Mutations in an antibody Fv directed at a putative transcriptional regulator from Cyanobacteriota

Target, the regulator or possibly one domain of it: MPMINKVKSLVDARGISVYQFRKDTGVAQTTAYGLYNNPQHLPSIRVLERICDAYNIQPNDVVERVTWNQYQDIDSLA

Starting Fv: VH: EVQLVQSGAEVKKPGESLKISCKGSGYTFTKFWLGWVRQMPGKGLEWMGMIYPWDSEKYYSEKFKVQVTISADKSISTAYLQWSSLKASDTAMYYCAREGPTDTDDFGYWGQGTLVTVSS VL: DIVMTQTPLSLSVTPGQPASISCRSSQSVELDPGITGLHWYLQKPGQSPQLLIYEASKRASGVPDRFSGSGSGTDFTLKISRVEAEDVGVYYCMQYINDLGTFGQGTKVEIK

The predicted pose of the binder on its target:
């Protein structure tokens, strides 16, 4: 089963901008906007660590396993 | 107070190696991007690259990507710029700079510069 | 690579008169609506560069309000409403988008 990132939901739920997410986590600009705008992009282990550390959360708050149908639905909308 | 203190001036010969340093203080060294900027004598500023000291994620200008190595030692809050084999064209002032106040992607804080002279 | 072009490269100004420096990028330097990856620096003689304007129009701490930045997309302007003797130096624009930076060539400002 493929994986997606949950960065958009994380950011939106906190009511912050992607820019603030980048500043909070220290991730690179292209990483922050790439994860927010494309759920099919996965963070590296180092990026995952930065996100988890910034918000004191677990990896499953940042990434999720989905069904093939769910994954294809995201891709068709992109 | 945020301070970036660079290592002293260097006089070297072509072909020698060199590692210059930039020590950050007054902030959490591992939580901010730090970059290097070259200024050749009488010339303008050139962006060389940046590092995130926590895990050493790096970005280089294409021009400098194979010429220098950027690194950091987070245990002593120090970043480095390194050449394996200097050329006369490496003669320049080198600045380190940290991304600005917590909410900006600019260079808000600058070191004093390190003059590197490479001559026969 | 994004090329940053400054005009003029040199500017000689009578004290108390305005000055204007242009910076043009080869492609857009906008990150998000309202977030512009364009910054202005001043390097006074014998000193390290210092931040003047960040995100096209926001003054850095301690920068006098006679300095203002404007523009969007690819065209940006730094204005000094009344040039003072302490404003002498070289002014640089810098873009920083997609994790790569580029400086303009610099504009030398002198008092005549």
């Amino acid at each position: 089963m493929p994986m997606i990132n949950k960065v958009k939901s994380l950011v939106d739920a906190r009511g912050i901008s992607v820019y603030q997410f980048r500043k909070d986590t220290g991730v690179a600009q292209t990483t922050a906007y790439g994860l927010y705008n494309n759920p099919q992009h996965l963070p590296s282990i180092r990026v995952l660590e930065r996100i988890c550390d910034a918000y004191n959360i677990q990896p499953n708050d940042v990434v999720e396993r989905v069904t093939w149908n769910q994954y294809q639905d995201i891709d068709s909308l992109a | 107070e945020v301070q970036l203190v660079q290592s002293g001036a260097e006089v070297k010969k072509p072909g020698e190696s060199l590692k210059i340093s930039c020590k950050g203080s007054g902030y959490t060294f591992t939580k901010f991007w730090l970059g290097w900027v070259r200024q050749m004598p009488g010339k303008g500023l050139e962006w060389m690259g940046m590092i995130y000291p926590w895990d050493s994620e790096k970005y280089y200008s294409e021009k400098f990507k194979v010429q220098v190595t950027i690194s950091a030692d987070k245990s002593i809050s120090t970043a480095y710029l390194q050449w394996s084999s200097l050329k006369a064209s490496d003669t320049a002032m080198y600045y380190c700079a940290r991304e600005g106040p917590t909410d900006t992607d600019d260079f808000g804080y600058w070191g004093q510069g390190t003059l590197v002279t490479v001559s026969s | 690579d994004i090329v940053m072009t400054q005009t003029p490269l040199s500017l000689s100004v009578t004290p108390g008169q305005p000055a204007s420096i242009s910076c043009r990028s080869s492609q857009s330097v906008e990150l998000d609506p309202g977030i512009t990856g364009l910054h202005w620096y001043l390097q006074k003689p014998g000193q390290s560069p210092q931040l003047l304007i960040y995100e096209a129009s926001k003054r850095a701490s301690g920068v006098p309000d006679r300095f203002s930045g404007s523009g969007s997309g690819t065209d940006f302007t730094l204005k000094i409403s009344r040039v003072e003797a302490e404003d002498v130096g070289v002014y640089y624009c810098m873009q920083y988008i997609n994790d790569l930076g580029t400086f303009g060539q610099g504009t030398k400002v002198e008092i005549k």

The site is largely helical and includes a basic patch at Arg46 and Arg50, a cluster of Tyr19, Arg22 and Lys23, and a stretch from Gly26 to Tyr33. Target residues carry no prefix, while H: and L: mark the binder's heavy and light chains, each numbered sequentially. All structures and mutation effects are inferred from computation, and none is measured. Each trial is compared with the template, the best design so far.

Trial 1 makes L:D32E in CDR-L1, where the aspartate lies against Tyr33 and hydrogen-bonds to it. The binder bearing this mutation is predicted to outperform the starting design and becomes the template. Glutamate keeps both contacts and adds a hydrogen bond to the Tyr19 backbone, probably because the extra methylene extends the carboxylate's reach.

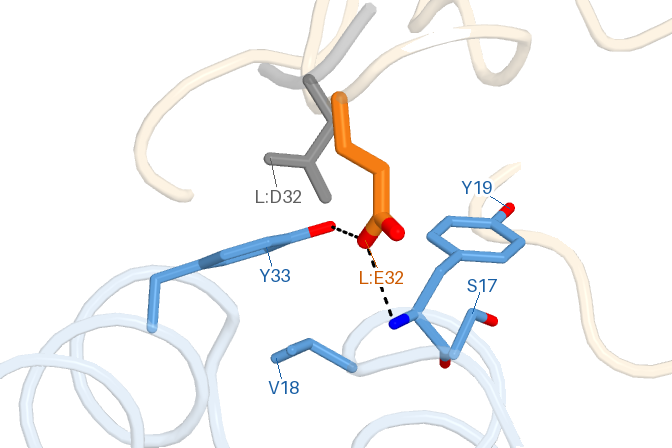
L:D32E with Val18, Tyr19 and Tyr33, showing the old side chain in gray, the new in orange and target residues in blue. Here and below, any dashes link polar atoms that lie close in one sampled model; a bond that most other predictions lack is treated as absent in the text.

Trial 2 concerns H:Y52Q, which replaces a CDR-H2 ring resting on Gly26 and Arg50. The mutation greatly worsens predicted binding. No reliable pose emerges, so new contacts cannot be assigned, but glutamine plausibly lacks the broad packing face of the ring.

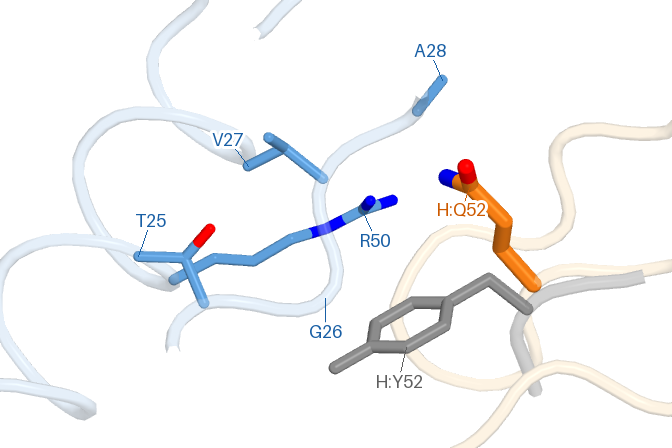
H:Y52Q laid onto the template's pose, with Gly26, Ala28 and Arg50.

Trial 3 introduces L:N98S in CDR-L3, where asparagine touches Thr30 and hydrogen-bonds through its backbone to Gln29. Against the template, the computed result is worse. Serine only grazes these residues, and H:Asp105 loses its bonds to Arg22 and Gln29. New contacts elsewhere with Lys23 and Val18 apparently do not compensate.

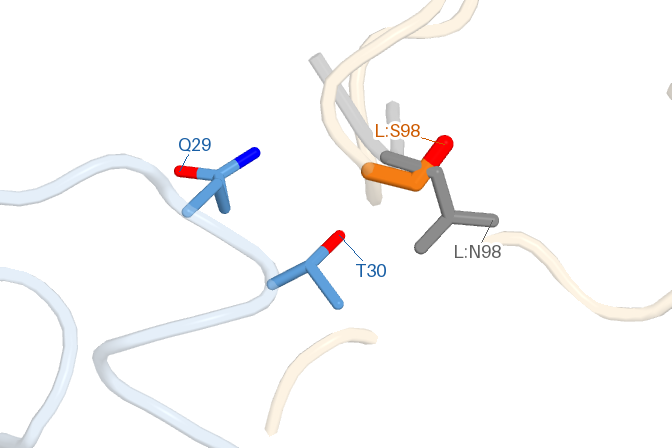
L:N98S with Gln29 and Thr30.

Trial 4 makes H:D55G at a CDR-H2 aspartate that lies against Arg46 and forms a salt bridge with Arg50. Owing to this mutation, the complex is expected to weaken greatly. The binder cannot be placed with confidence, and loss of a negative charge facing the arginines is a likely cause.

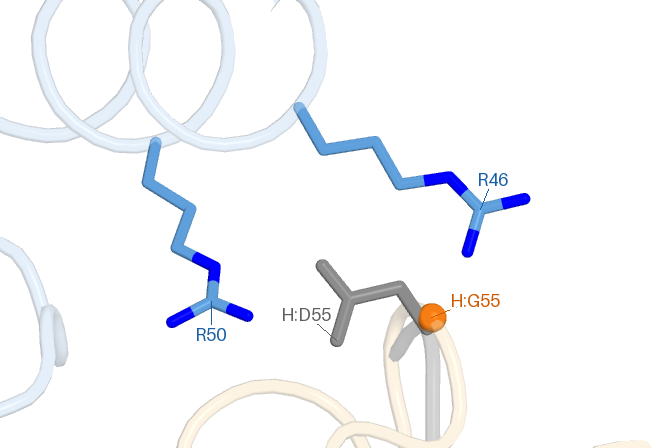
H:D55G laid onto the template's pose, with Arg46 and Arg50.

Trial 5 combines H:D103S and H:T104P in CDR-H3. The aspartate only brushes Tyr19 and Lys23, while the threonine backbone hydrogen-bonds to Lys23. The double mutant is predicted to outperform the template, and both mutations are kept. Serine hydrogen-bonds to Tyr19, and proline nestles against Tyr19, Arg22 and Lys23, although H:Glu99 loses its salt bridge to Arg22. Added packing and a stiffer loop may help, but neither mutation can be credited alone.

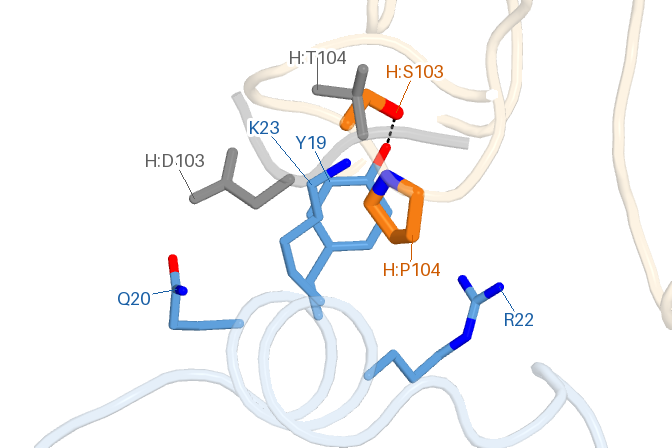
H:D103S and H:T104P with Tyr19, Arg22 and Lys23.

Trial 6 pairs L:L31F with L:I35R in CDR-L1. Both original side chains touch Tyr19, and the leucine also meets Gln29 and Tyr33. Together the mutations greatly worsen modelled binding. Both new residues still reach Tyr19, but phenylalanine misses Gln29, and the hydrogen bonds from H:Ser103 to Tyr19 and H:Trp54 to Glu49 disappear. Extra bulk or positive charge near Tyr19 may disturb the fit, though their effects cannot be separated.

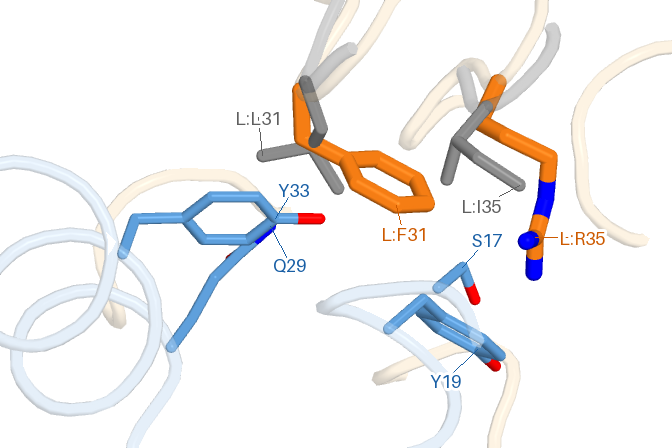
L:L31F and L:I35R with Tyr19, Gln29 and Tyr33.

Trial 7 introduces H:D105W in CDR-H3, where aspartate forms a salt bridge with Arg22 and a hydrogen bond with Gln29. Relative to the template, the prediction is far worse. Tryptophan makes neither interaction and merely skims Tyr19. H:Glu99 regains Arg22, but this seems a poor substitute for a small acid at position 105.

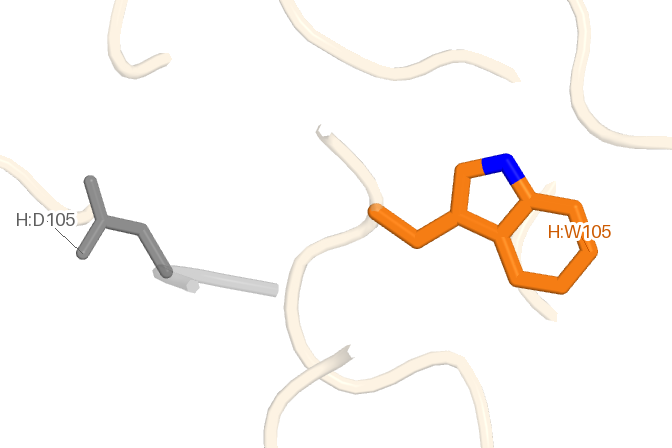
H:D105W, with the template binder laid onto the variant's pose.

Trial 8 makes H:P104W, replacing the proline that sits against Tyr19, Arg22 and Lys23. With this mutation, the complex is predicted to weaken. Tryptophan keeps the two basic residues but loses Tyr19, suggesting that its large ring fits the cluster less well.

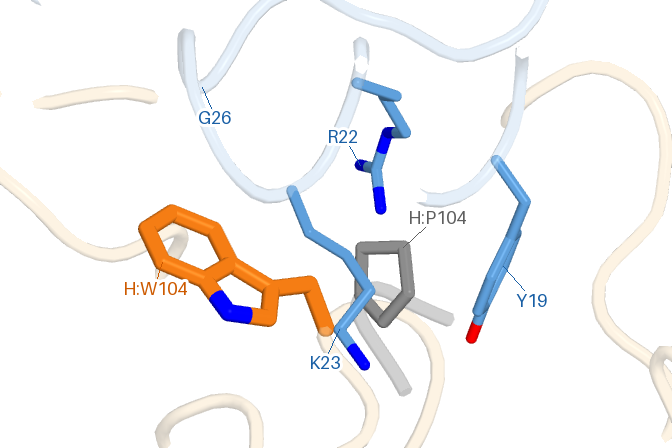
H:P104W with Tyr19, Arg22, Lys23 and Gly26.

Trial 9 changes the same proline, facing the same cluster, by H:P104A. The binder bearing alanine is predicted to perform about like the template, which retains proline. Alanine touches Lys23 and hydrogen-bonds through its backbone to Tyr19, so a compact residue may suffice without proline's rigid ring.

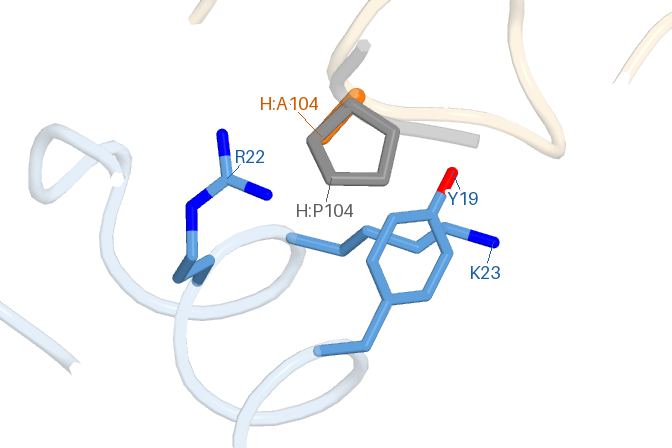
H:P104A with Tyr19, Arg22 and Lys23.

Trial 10 concerns H:D105Y, at the aspartate bonded to Arg22 and Gln29. This mutation sharply worsens predicted binding. Tyrosine finds no stable contact with the target, and some light-chain contacts with Tyr33 and Gln29 also lapse. As with tryptophan, lost charge and added bulk are both plausible causes.

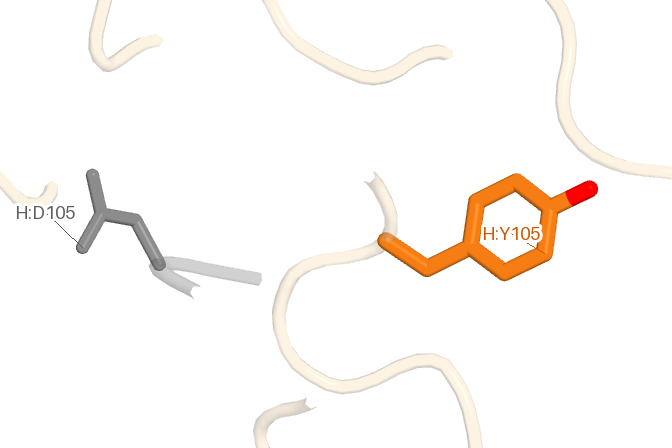
H:D105Y, with the template binder laid onto the variant's pose.

Trial 11 combines H:F32E in CDR-H1 with L:D99F in CDR-L3. The original phenylalanine scarcely reaches Lys23, whereas the aspartate lies along Ala28, Gln29 and Thr30, hydrogen-bonding to the backbone of the latter two and to the Thr30 side chain. The computed outcome is far worse than for the template. H:Glu32 gains a salt bridge to Lys23, but L:Phe99 touches only Ala28, and the pose shifts, with H:Trp33 and H:Tyr59 losing Ala28. Loss of the aspartate's hydrogen bonds may be responsible, although neither mutation is tested alone.

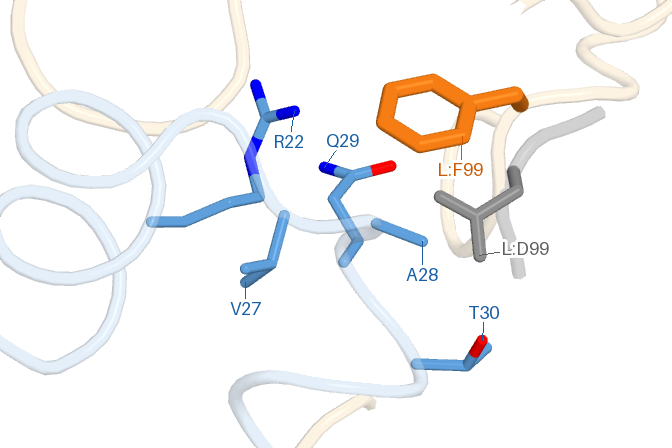
L:D99F with Ala28, Gln29 and Thr30.

Trial 12 makes L:E32I, at the glutamate that rests against Tyr33 and hydrogen-bonds to it. Owing to this mutation, the modelled complex weakens greatly. Isoleucine preserves the packing but its side chain cannot hydrogen-bond, which suggests that this position needs a polar group.

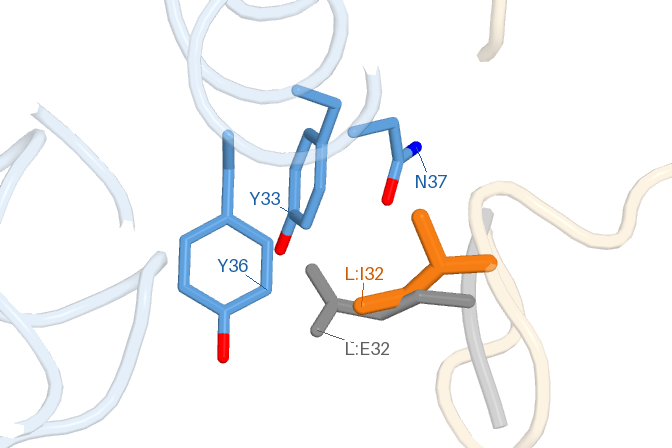
L:E32I with Tyr33, Tyr36 and Asn37, the template binder laid onto the variant's pose.

Trial 13 introduces L:N98G, removing the side chain of the residue that touches Thr30 and bonds through its backbone to Gln29. This binder is predicted to outperform the template and replaces it. Glycine gives up Thr30 but, unlike serine, keeps the Gln29 bond. Its flexibility may ease the backbone shape that this bond requires.

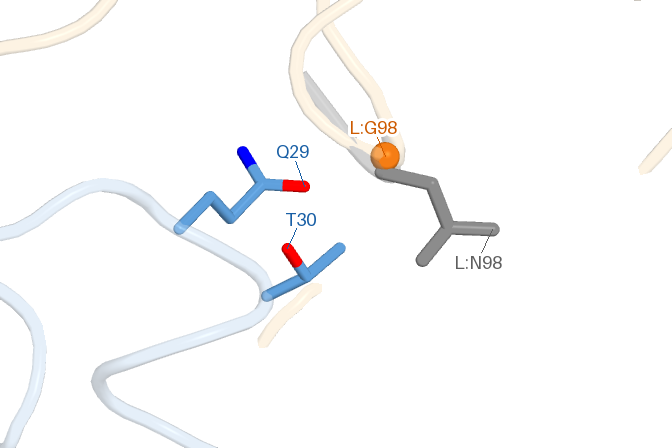
L:N98G with Gln29 and Thr30.

Trial 14 concerns L:I97H, at a neighboring CDR-L3 residue in only marginal contact with Gln29. The mutation improves predicted binding and is carried forward. Histidine is just as peripheral, but L:Tyr96 now lies against Gln29 and L:Asp99 against Thr30, while H:Asp105 moves its hydrogen bond from Gln29 to Tyr19. An indirect effect on loop shape is possible, although other contacts are lost and the cause remains unclear.

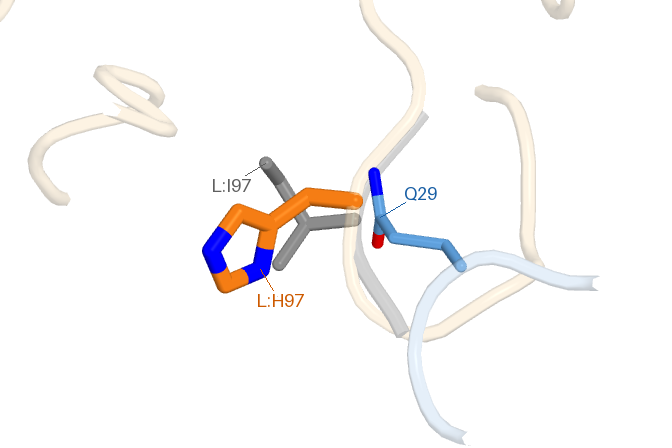
L:I97H with Gln29.

Trial 15 makes L:H97L, exchanging the histidine at the edge of Gln29. Compared with the template, the prediction is far worse. Leucine grazes Gln29 in the same way, and the contacts do not explain the difference.

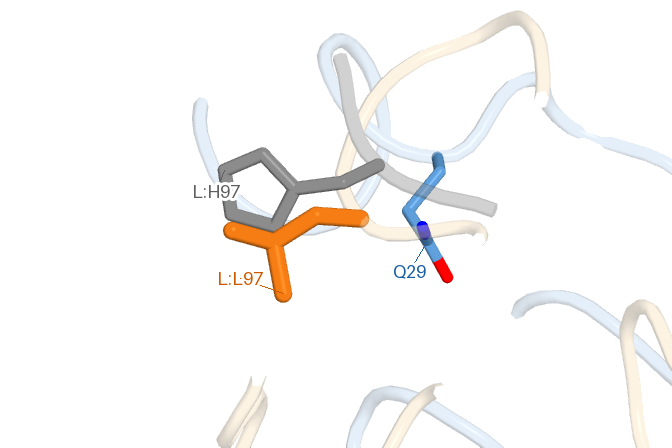
L:H97L with Gln29.

Trial 16 introduces H:D55N, at the aspartate that touches Arg46 and pairs with Arg50. With this mutation, the complex is expected to weaken greatly. Asparagine still meets Arg46, but Arg50 loses its salt bridges to both this position and H:Glu57, despite gaining contacts with H:Tyr52 and H:Trp54. Since asparagine is close to aspartate in size, this result and that for glycine point to a need for negative charge.

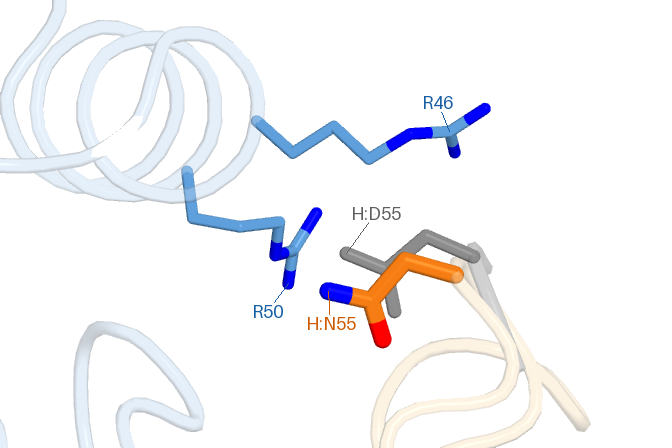
H:D55N with Arg46 and Arg50.

The best design is that of trial 14, carrying H:D103S, H:T104P, L:D32E, L:I97H and L:N98G. Its interface is modelled with confidence, and it is predicted to be far better than the start.

Final Fv: VH: EVQLVQSGAEVKKPGESLKISCKGSGYTFTKFWLGWVRQMPGKGLEWMGMIYPWDSEKYYSEKFKVQVTISADKSISTAYLQWSSLKASDTAMYYCAREGPTSPDDFGYWGQGTLVTVSS VL: DIVMTQTPLSLSVTPGQPASISCRSSQSVELEPGITGLHWYLQKPGQSPQLLIYEASKRASGVPDRFSGSGSGTDFTLKISRVEAEDVGVYYCMQYHGDLGTFGQGTKVEIK

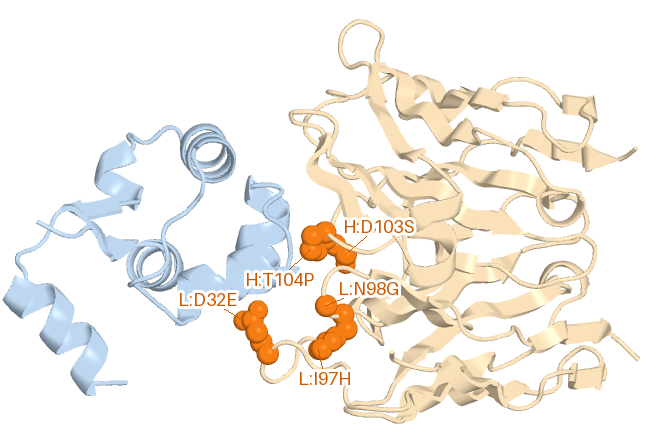
The final complex, with the target pale blue, the binder pale orange and side chains that differ from the start as orange spheres.

Against this target, the predictions favor well-placed acids: H:Asp55 with H:Glu57 at Arg50, H:Asp105 at Arg22, the longer L:Glu32 at Tyr33 and the backbone near Tyr19, and probably L:Asp99 at Gln29 and Thr30. They also favor the ring of H:Tyr52 over Gly26 and Arg50, and a compact proline or alanine at H:104, alongside H:Ser103, facing Tyr19 and Lys23. In CDR-L3 they prefer glycine at L:98 and, for uncertain reasons, histidine over isoleucine or leucine at L:97. They disfavor neutral replacements at H:55 or L:32, large aromatics at H:104 or H:105, serine at L:98, and the combination of L:Phe31 and L:Arg35 beside Tyr19.